# Designing a nanobody against a YkgJ family cysteine cluster protein

How can a binder cover oily side chains without stranding the charges and backbone groups beside them, which must give up water? This site on a bacterial YkgJ family cysteine cluster protein poses that problem across helices, strands and loops.

Target sequence: MDERLKDIVENLDSMKIGLDEPFKFHCMMCGKCCIHREDILLSPRDIYNMSKELGIKPEGLFERYCEVYIGPDSRVPIVRLKPRGSVKRCPLLKNRKCMVHKAKPTVCAMFPLGRCIVAVNPEEGLKDISKGQFQYIFNNPGCGDASETHTAREYLESFGIPVEDNFFLKWQQAVLDMGNFFRKIEKTVSNETMELIWRAAFIGLYLHYETEKDFMPQFDSNVKNFFDMLHSVFPEGGDKTVT

Starting nanobody: QVQLVESGGGLVQPGGSLRLSCAASGSIFSYSSTGWYRQAPGKQRELVAHIGSNGKTKYADSVKGRFTISRDNAKNTVYLQMNSLKPEDTAVYYCNEIEGYISDLSINGYAVIESWGQGTQVTVSS

Computed backbone of the complex, before any changes:
């Protein structure tokens, strides 16, 4: 159970922040964000960027610093930085410094801001993630001080993070689609088959990148290839009834 | 994905009662919360009542003791029982649902879908 997701779901209205609404935060370089961290999740872009920064392949980054599990609710592969020791220390903290400082995971770079997708037209809901709008949130950090004033726009731009992040929309769509597909077929396929599908998703969506080439063309291709394979193996069998 | 349909509004005399319904479809209810909001003409939209995924409830001070929010998970429906209605309760009432999707587990990368219904008019005539 993800306590942060539950907190956002319960309290979103009080967490919302406009792009140009001021908030106060200054990182004091205290290292609290690197201790007691069981929740540093990685997107494919994070893995690619960190692999490139460290000069190793995505498979090597994963083997040394990461782990994968199947989300209990989403039923999709989730990759996180592997917590170390009794204090659940970030594995990339070395000599009080982040080994990937220039290529920090997005969640670390954006802290204390968060990002949500909301429907443009409430009556239609959100059927296509690419049609959603970003809603940023601010939740009081347990660290730093209030000596600096920012807006979400200025803060994100200072880290090179687009306010309108096309990758984020595409990744959220892929995760939603994959989860819907997996929950359906998991009811009908053997455990062995489901394990193979989960492994294909993990390798194909998170690891299959060459750091010498641009990320986005590879990501688009990997997502397309994965879903083409799924639809080829399960064309309409899950949606077809004997009736 | 989530579609919300409000019903149960109408015209009522002061002291009367109404029961609003918010039926959700196309959602996974395991990580959702529902709020009722209202907006009177010329005023800001305000929270009236909220029920969390764990069943905990919250109420605006102006409605405590008169309104009750509840959930029927079998029907994917949230209710607002409004008793002892006053002219000040006249407004369009909207339901709001927040549903969490798994993508990132930190507040910086969560995919959360917020949905609103079309609204239902409640009029308490003096």
């Amino acid at each position: 159970m993800d306590e942060r997701l539950k907190d956002i779901v319960e309290n979103l209205d009080s967490m919302k922040i406009g792009l140009d609404e001021p908030f106060k935060f200054h990182c004091m370089m205290c290292g609290k964000c690197c201790i007691h961290r069981e929740d540093i999740l990685l997107s494919p872009r994070d893995i690619y960027n960190m692999s490139k920064e460290l000069g190793i392949k995505p498979e090597g980054l994963f083997e040394r610093y990461c782990e994968v599990y199947i989300g209990p609710d989403s039923r999709v592969p989730i990759v996180r930085l592997k917590p170390r020791g009794s204090v659940k220390r970030c594995p990339l903290l070395k000599n009080r410094k982040c080994m990937v400082h220039k290529a920090k995971p997005t969640v670390c770079a954006m802290f204390p801001l968060g990002r949500c997708i909301v429907a443009v037209n409430p009556e239609e809901g959100l059927k296509d993630i690419s049609k959603g709008q970003f809603q940023y949130i601010f939740n009081n950090p347990g660290c730093g001080d209030a000596s600096e004033t920012h807006t979400a726009r200025e803060y994100l731009e200072s880290f090179g993070i687009p306010v309108e992040d096309n990758f984020f929309l595409k990744w959220q769509q892929a995760v939603l689609d994959m989860g819907n597909f997996f929950r359906k077929i998991e009811k009908t396929v053997s455990n062995e088959t489901m394990e193979l599908i989960w492994r294909a998703a993990f390798i194909g969506l998170y690891l299959h990148y060459e750091t010498e080439k641009d990320f986005m063309p590879q990501f688009d291709s990997n997502v397309k290839n994965f879903f083409d394979m799924l639809h080829s193996v399960f064309p309409e069998g899950g949606d077809k009834t004997v009736t | 994905q989530v579609q919300l349909v409000e019903s149960g509004g109408g015209l009522v005399q002061p002291g009367g009662s109404l029961r609003l319904s918010c039926a959700a479809s196309g959602s996974i209810f395991s990580y959702s919360s529902t709020g009722w909001y209202r907006q009177a003409p010329g005023k800001q939209r305000e929270l009236v009542a909220h029920i969390g995924s764990n069943g905990k409830t919250k109420y605006a001070d102006s409605v405590k003791g008169r309104f009750t929010i509840s959930r029927d998970n079998a029907k994917n429906t949230v209710y607002l029982q409004m008793n002892s209605l006053k002219p000040e309760d006249t407004a369009v009432y909207y339901c709001n649902e927040i549903e969490g999707y798994i993508s990132d587990l930190s507040i910086n990368g969560y995919a959360v879908i917020e949905s609103w219904g079309q609204g239902t008019q409640v009029t308490v005539s003096s």

All structures and effects on binding here are computed, not measured. Numbering is sequential along each chain, without an antibody scheme, and residues belong to the nanobody unless marked as the target's. Each candidate is built on, and compared with, the best design so far, called the reference.

1. What does N54S+I102Y do to a starting design that cannot be placed reliably on the target? The modelled interaction gets stronger, making this the reference. In CDR3, Y102 rests against target S74, L176 and R183 and hydrogen-bonds to target N180 and R183, while S54 in CDR2 only grazes target E10. A ring with a polar tip plausibly suits this mixed patch, though neither mutation is tested alone.

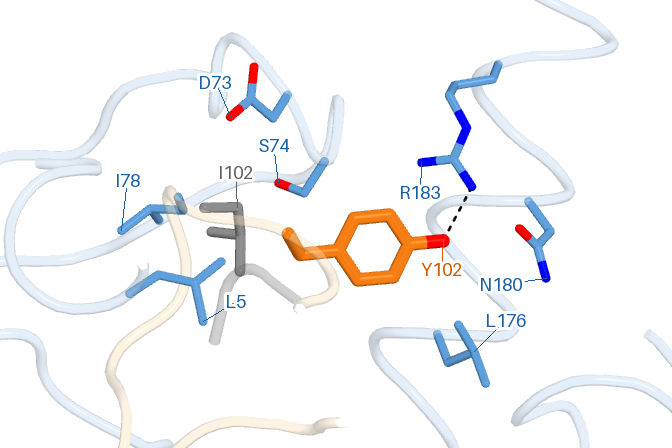
I102Y near target S74, L176, N180 and R183, with the old side chain gray, the new one orange and target residues blue. Each close-up shows one of several predicted models, with close polar atoms joined by dashes; only those that persist from model to model count as bonds in the text.

2. S33 in CDR1 hydrogen-bonds to the backbone of target V9, I98 touches target V9 and L12, I107 meets target L41, and V112 pairs backbones with target I117 and A119. How does S33I+I98Y+I107L+V112I fare? It underperforms badly in silico, with no dependable placement. Added bulk or the lost hydroxyl could be responsible.

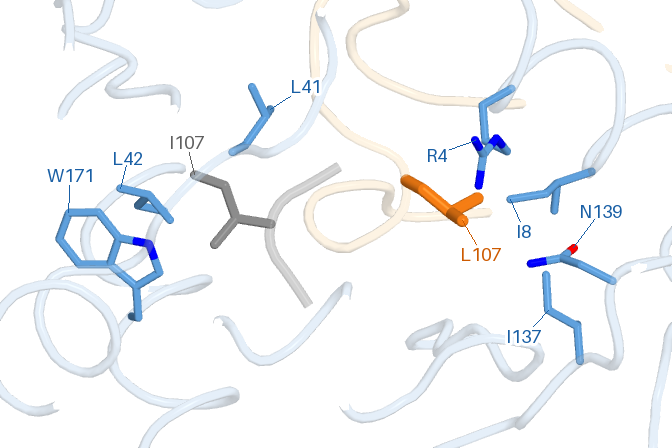
I107L, laid onto the earlier design's pose, near target R4, I8 and L41.

3. What follows from Y31F+S33D+Y101L+S106N, given that Y31 hydrogen-bonds to target D2, S33 and Y101 bond to the target backbone, and S106 grazes target D39 and L41? Predicted binding is much weaker, and the complex becomes uncertain. Removing three bonded hydroxyls together may cost too much.

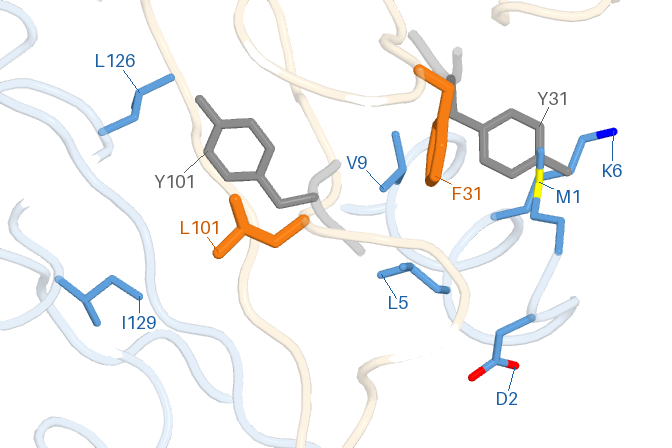
Y101L and Y31F with target D2, L5, K6 and L126.

4. Y31 and S103 both touch target D2, S103 hydrogen-bonds to target D73, and G109 and A111 scarcely reach the target. Where does Y31L+S103R+G109Q+A111I lead? It is expected to enhance affinity and becomes the reference. R103 forms a salt bridge with target D73, Q109 hydrogen-bonds to target R115, I111 meets target L126 and I129, and L31 lies against target L5 and K6. The longer CDR3 side chains probably outweigh the hydrogen bonds lost at positions 31 and 101.

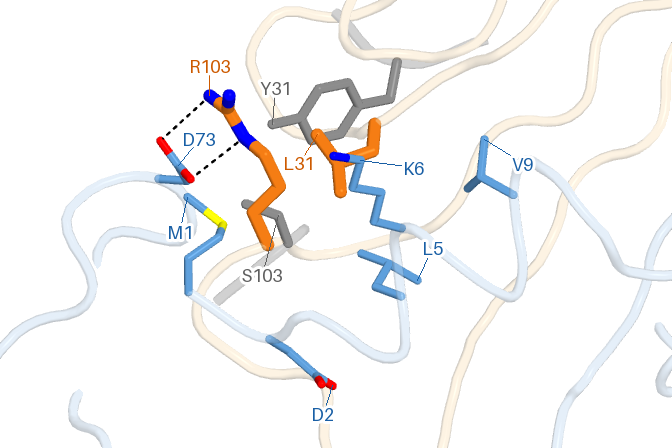
Y31L and S103R with target M1, D2, L5, K6 and D73.

5. I28 grazes target D73, Y102 bonds to target R183, R103 holds the salt bridge, and I107 contacts target D39, L41 and V107. What does I28P+Y102W+R103G+I107V change? Predicted binding is about the same, so the reference stays. The bridge disappears, but W102 meets target M1, V107 meets target R4, and N108 bonds to the backbone of target L113, perhaps compensating.

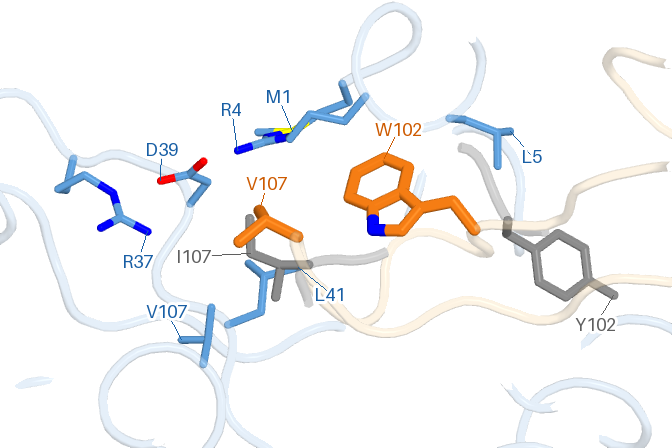
I107V and Y102W with target M1, R4, D39 and V107.

6. What about S32K+S33G+V112N+E114D, where both serines lie by target V9, and V112 and E114 pair backbones with target I117, A119 and N121? The set is predicted to be very harmful, leaving no trustworthy arrangement. Asparagine and aspartate are poor strand formers, which may undermine the pairing.

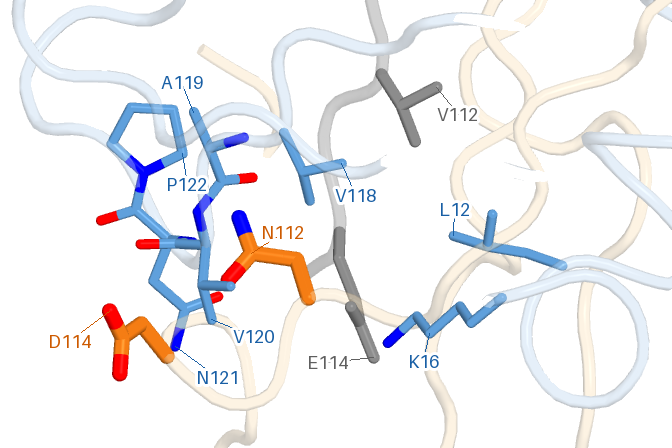
V112N and E114D, laid onto the earlier design's pose, beside target V118, A119, V120 and N121.

7. I98 touches target V9, Y101 grazes target L5, Y110 bonds to target D2 amid hydrophobic neighbors, and E114 lies on target V120. How does I98L+Y101L+Y110F+E114L compare? It outperforms the reference in silico and replaces it. F110 retains contact with target L5, I8, C116 and I137, while L114 covers target V118 and V120, both keeping their backbone bonds. Less polar side chains seem to suit these surfaces.

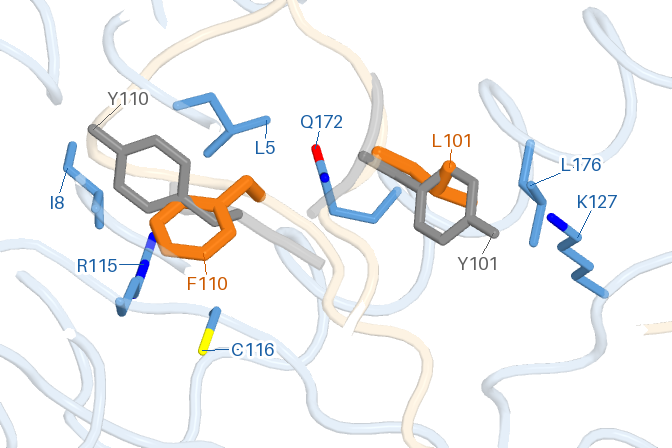
Y110F and Y101L with target L5, I8, C116 and L176.

8. With F110 in that hydrophobic patch, V112 against target C116 and V118, and G100 and S106 in only light contact, what comes of G100N+S106D+F110V+V112H? The modelled interaction gets far weaker, and the nanobody's position is unresolved. Valine may underfill the ring's space, and histidine may fit poorly along the strand.

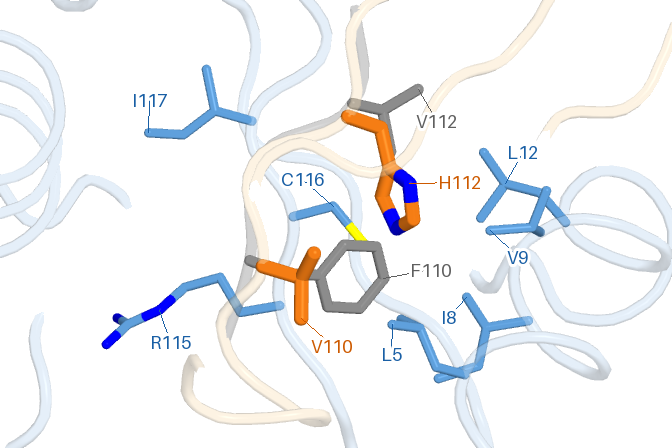
F110V and V112H with target L5, I8, L12 and C116.

9. S54 skims target E10, L101 skims target L5 and L176, Y102 contacts target D73, S74 and R183, and F110 occupies its patch. What is the effect of S54I+L101E+Y102D+F110Y? It is expected to reduce affinity sharply, and no reliable complex emerges. Earlier references accommodate Y110, so the new acids are likelier culprits, especially beside target D73.

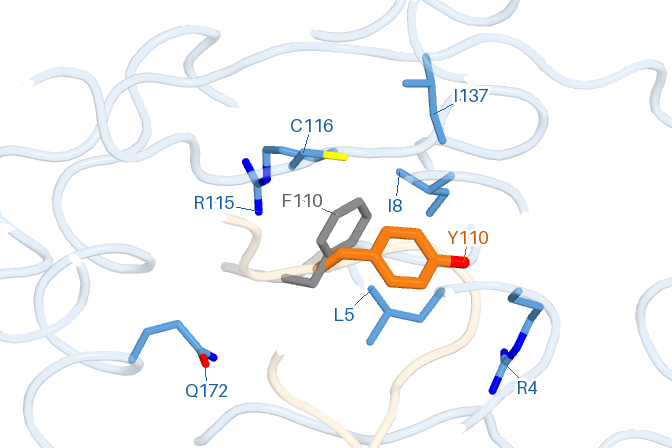
F110Y with target L5, I8, C116 and I137.

10. How does L31E+S33V+G52T+L105S perform when L31 has no consistent partner, S33 and G52 brush target E10, and L105 rests on target S74 and I78? Predicted binding is stronger, and all four mutations carry forward. V33 settles against target E10, L98 reaches target L12, and N108 bonds to the backbone of target L113. S105 touches little and the R103 salt bridge lapses, so the gain may reflect a loop adjustment.

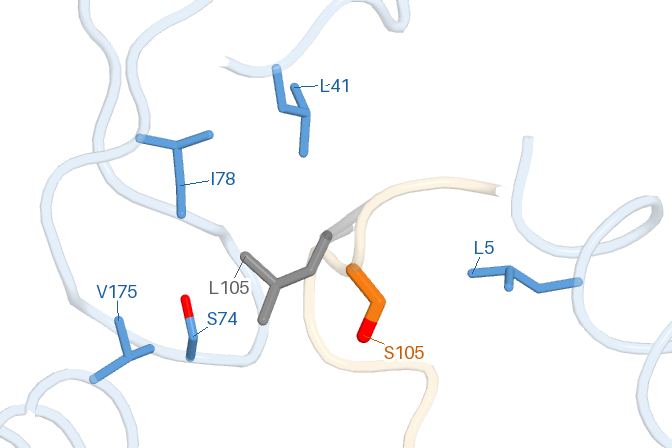
L105S with target L5, L41, S74 and I78.

11. I28 and E99 lack steady partners, G100 grazes target V9, and I107 lies on target R4, L5 and I8. What happens with I28D+E99Q+G100V+I107P? The combination is predicted to be helpful and gives the next reference. V100 reaches target M1, P107 contacts target R4, L5 and D39, S106 meets target L41, and the salt bridge returns. Replacing glycine and adding proline may stiffen CDR3 in a suitable shape.

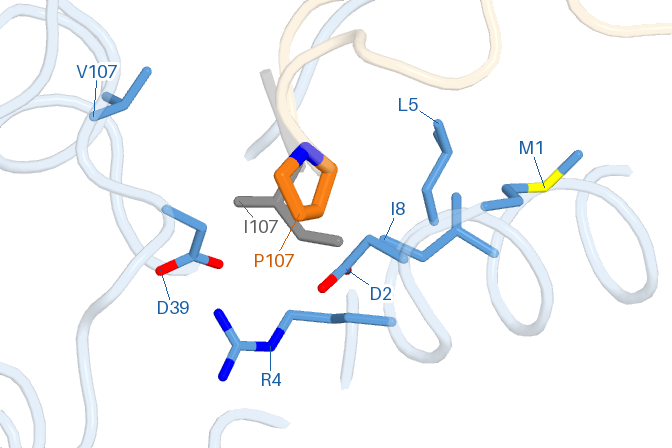
I107P with target R4, L5, I8 and D39.

12. R103 bridges to target D73, S105 skims target L5 and L41, N108 bonds to the backbone of target V107, and I113 touches target P122 and L126. Where does R103N+S105L+N108Y+I113W land? It greatly underperforms in silico. L105 reaches target V175, Y108 reaches target I8, and W113 keeps the same partners. These contacts apparently cannot repay the lost salt bridge and N108 side-chain bond.

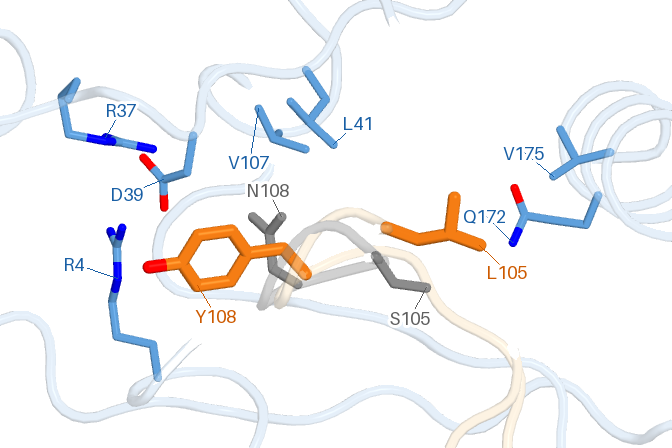
N108Y and S105L with target D39, L41, V107 and V175.

13. What does V100A+S105Y+S106D+L114Y do, with V100 on target M1, both serines by target L41, and L114 across target V118 and V120? Predicted binding is far weaker. Y105 gains a hydrogen bond to target W171, but Y114 loses target V120, D106 loosens from target L41, and framework Y37 loses its bond to target D13. Extra bulk and charge may unsettle the fit.

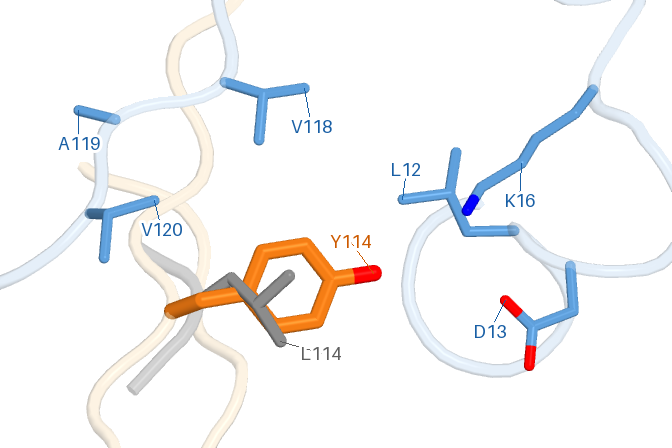
L114Y with target L12, D13, V118 and V120.

14. Y102 touches target S74, S105 remains lightly engaged, and V112 and L114 share target V118. How does Y102F+S105D+V112A+L114F turn out? The modelled interaction gets much weaker. Backbone pairing survives, but A112 loses target V118, F114 trades target V120 for target L12, and the salt bridge breaks. Pairing alone seems insufficient without well-fitted side chains.

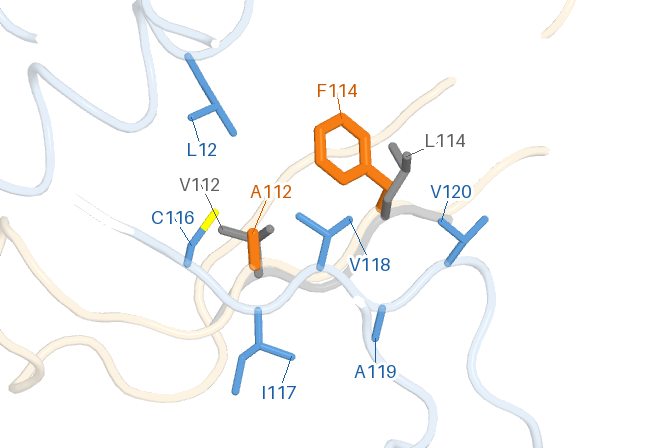
L114F and V112A with target L12, V118 and V120.

The best design is candidate 11, whose predicted binding is far stronger than the starting nanobody's.

Final sequence: QVQLVESGGGLVQPGGSLRLSCAASGSDFSESVTGWYRQAPGKQRELVAHITSSGKTKYADSVKGRFTISRDNAKNTVYLQMNSLKPEDTAVYYCNELQVLYRDSSPNQFIVILSWGQGTQVTVSS

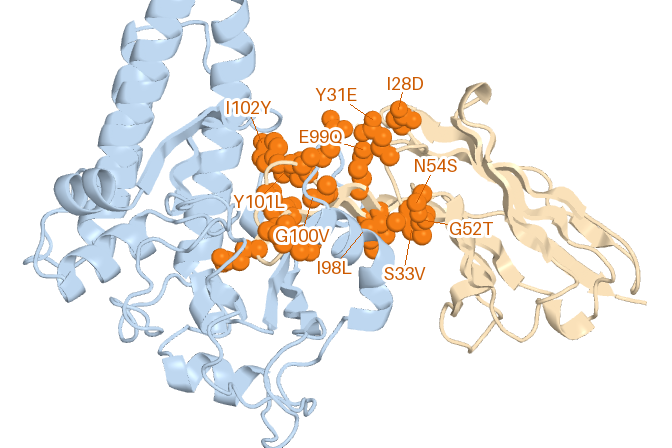
The final complex, with the target pale blue, the nanobody pale orange and side chains that differ from the start as orange spheres.

The predictions favor a CDR3 that extends a target sheet, with N108, F110, V112 and L114 pairing backbones with target R115, I117, A119 and N121. Along this stretch they favor an aromatic ring at 110, valine at 112, aliphatic side chains at 111, 113 and 114, and hydrogen-bonding amides at 108 and 109. Earlier in the loop, an aromatic residue at 102 and proline at 107 fit well. R103 and D104 engage target D73 and S74, although the salt bridge appears dispensable. Outside CDR3, S53 and Y37 hydrogen-bond to target E10 and D13, respectively.

The predictions argue against replacing V112, removing the ring at 110, placing rings at 108 or 114, and adding acids at 101, 102, 105 or 106. Because every candidate combines mutations, each of these preferences remains an inference.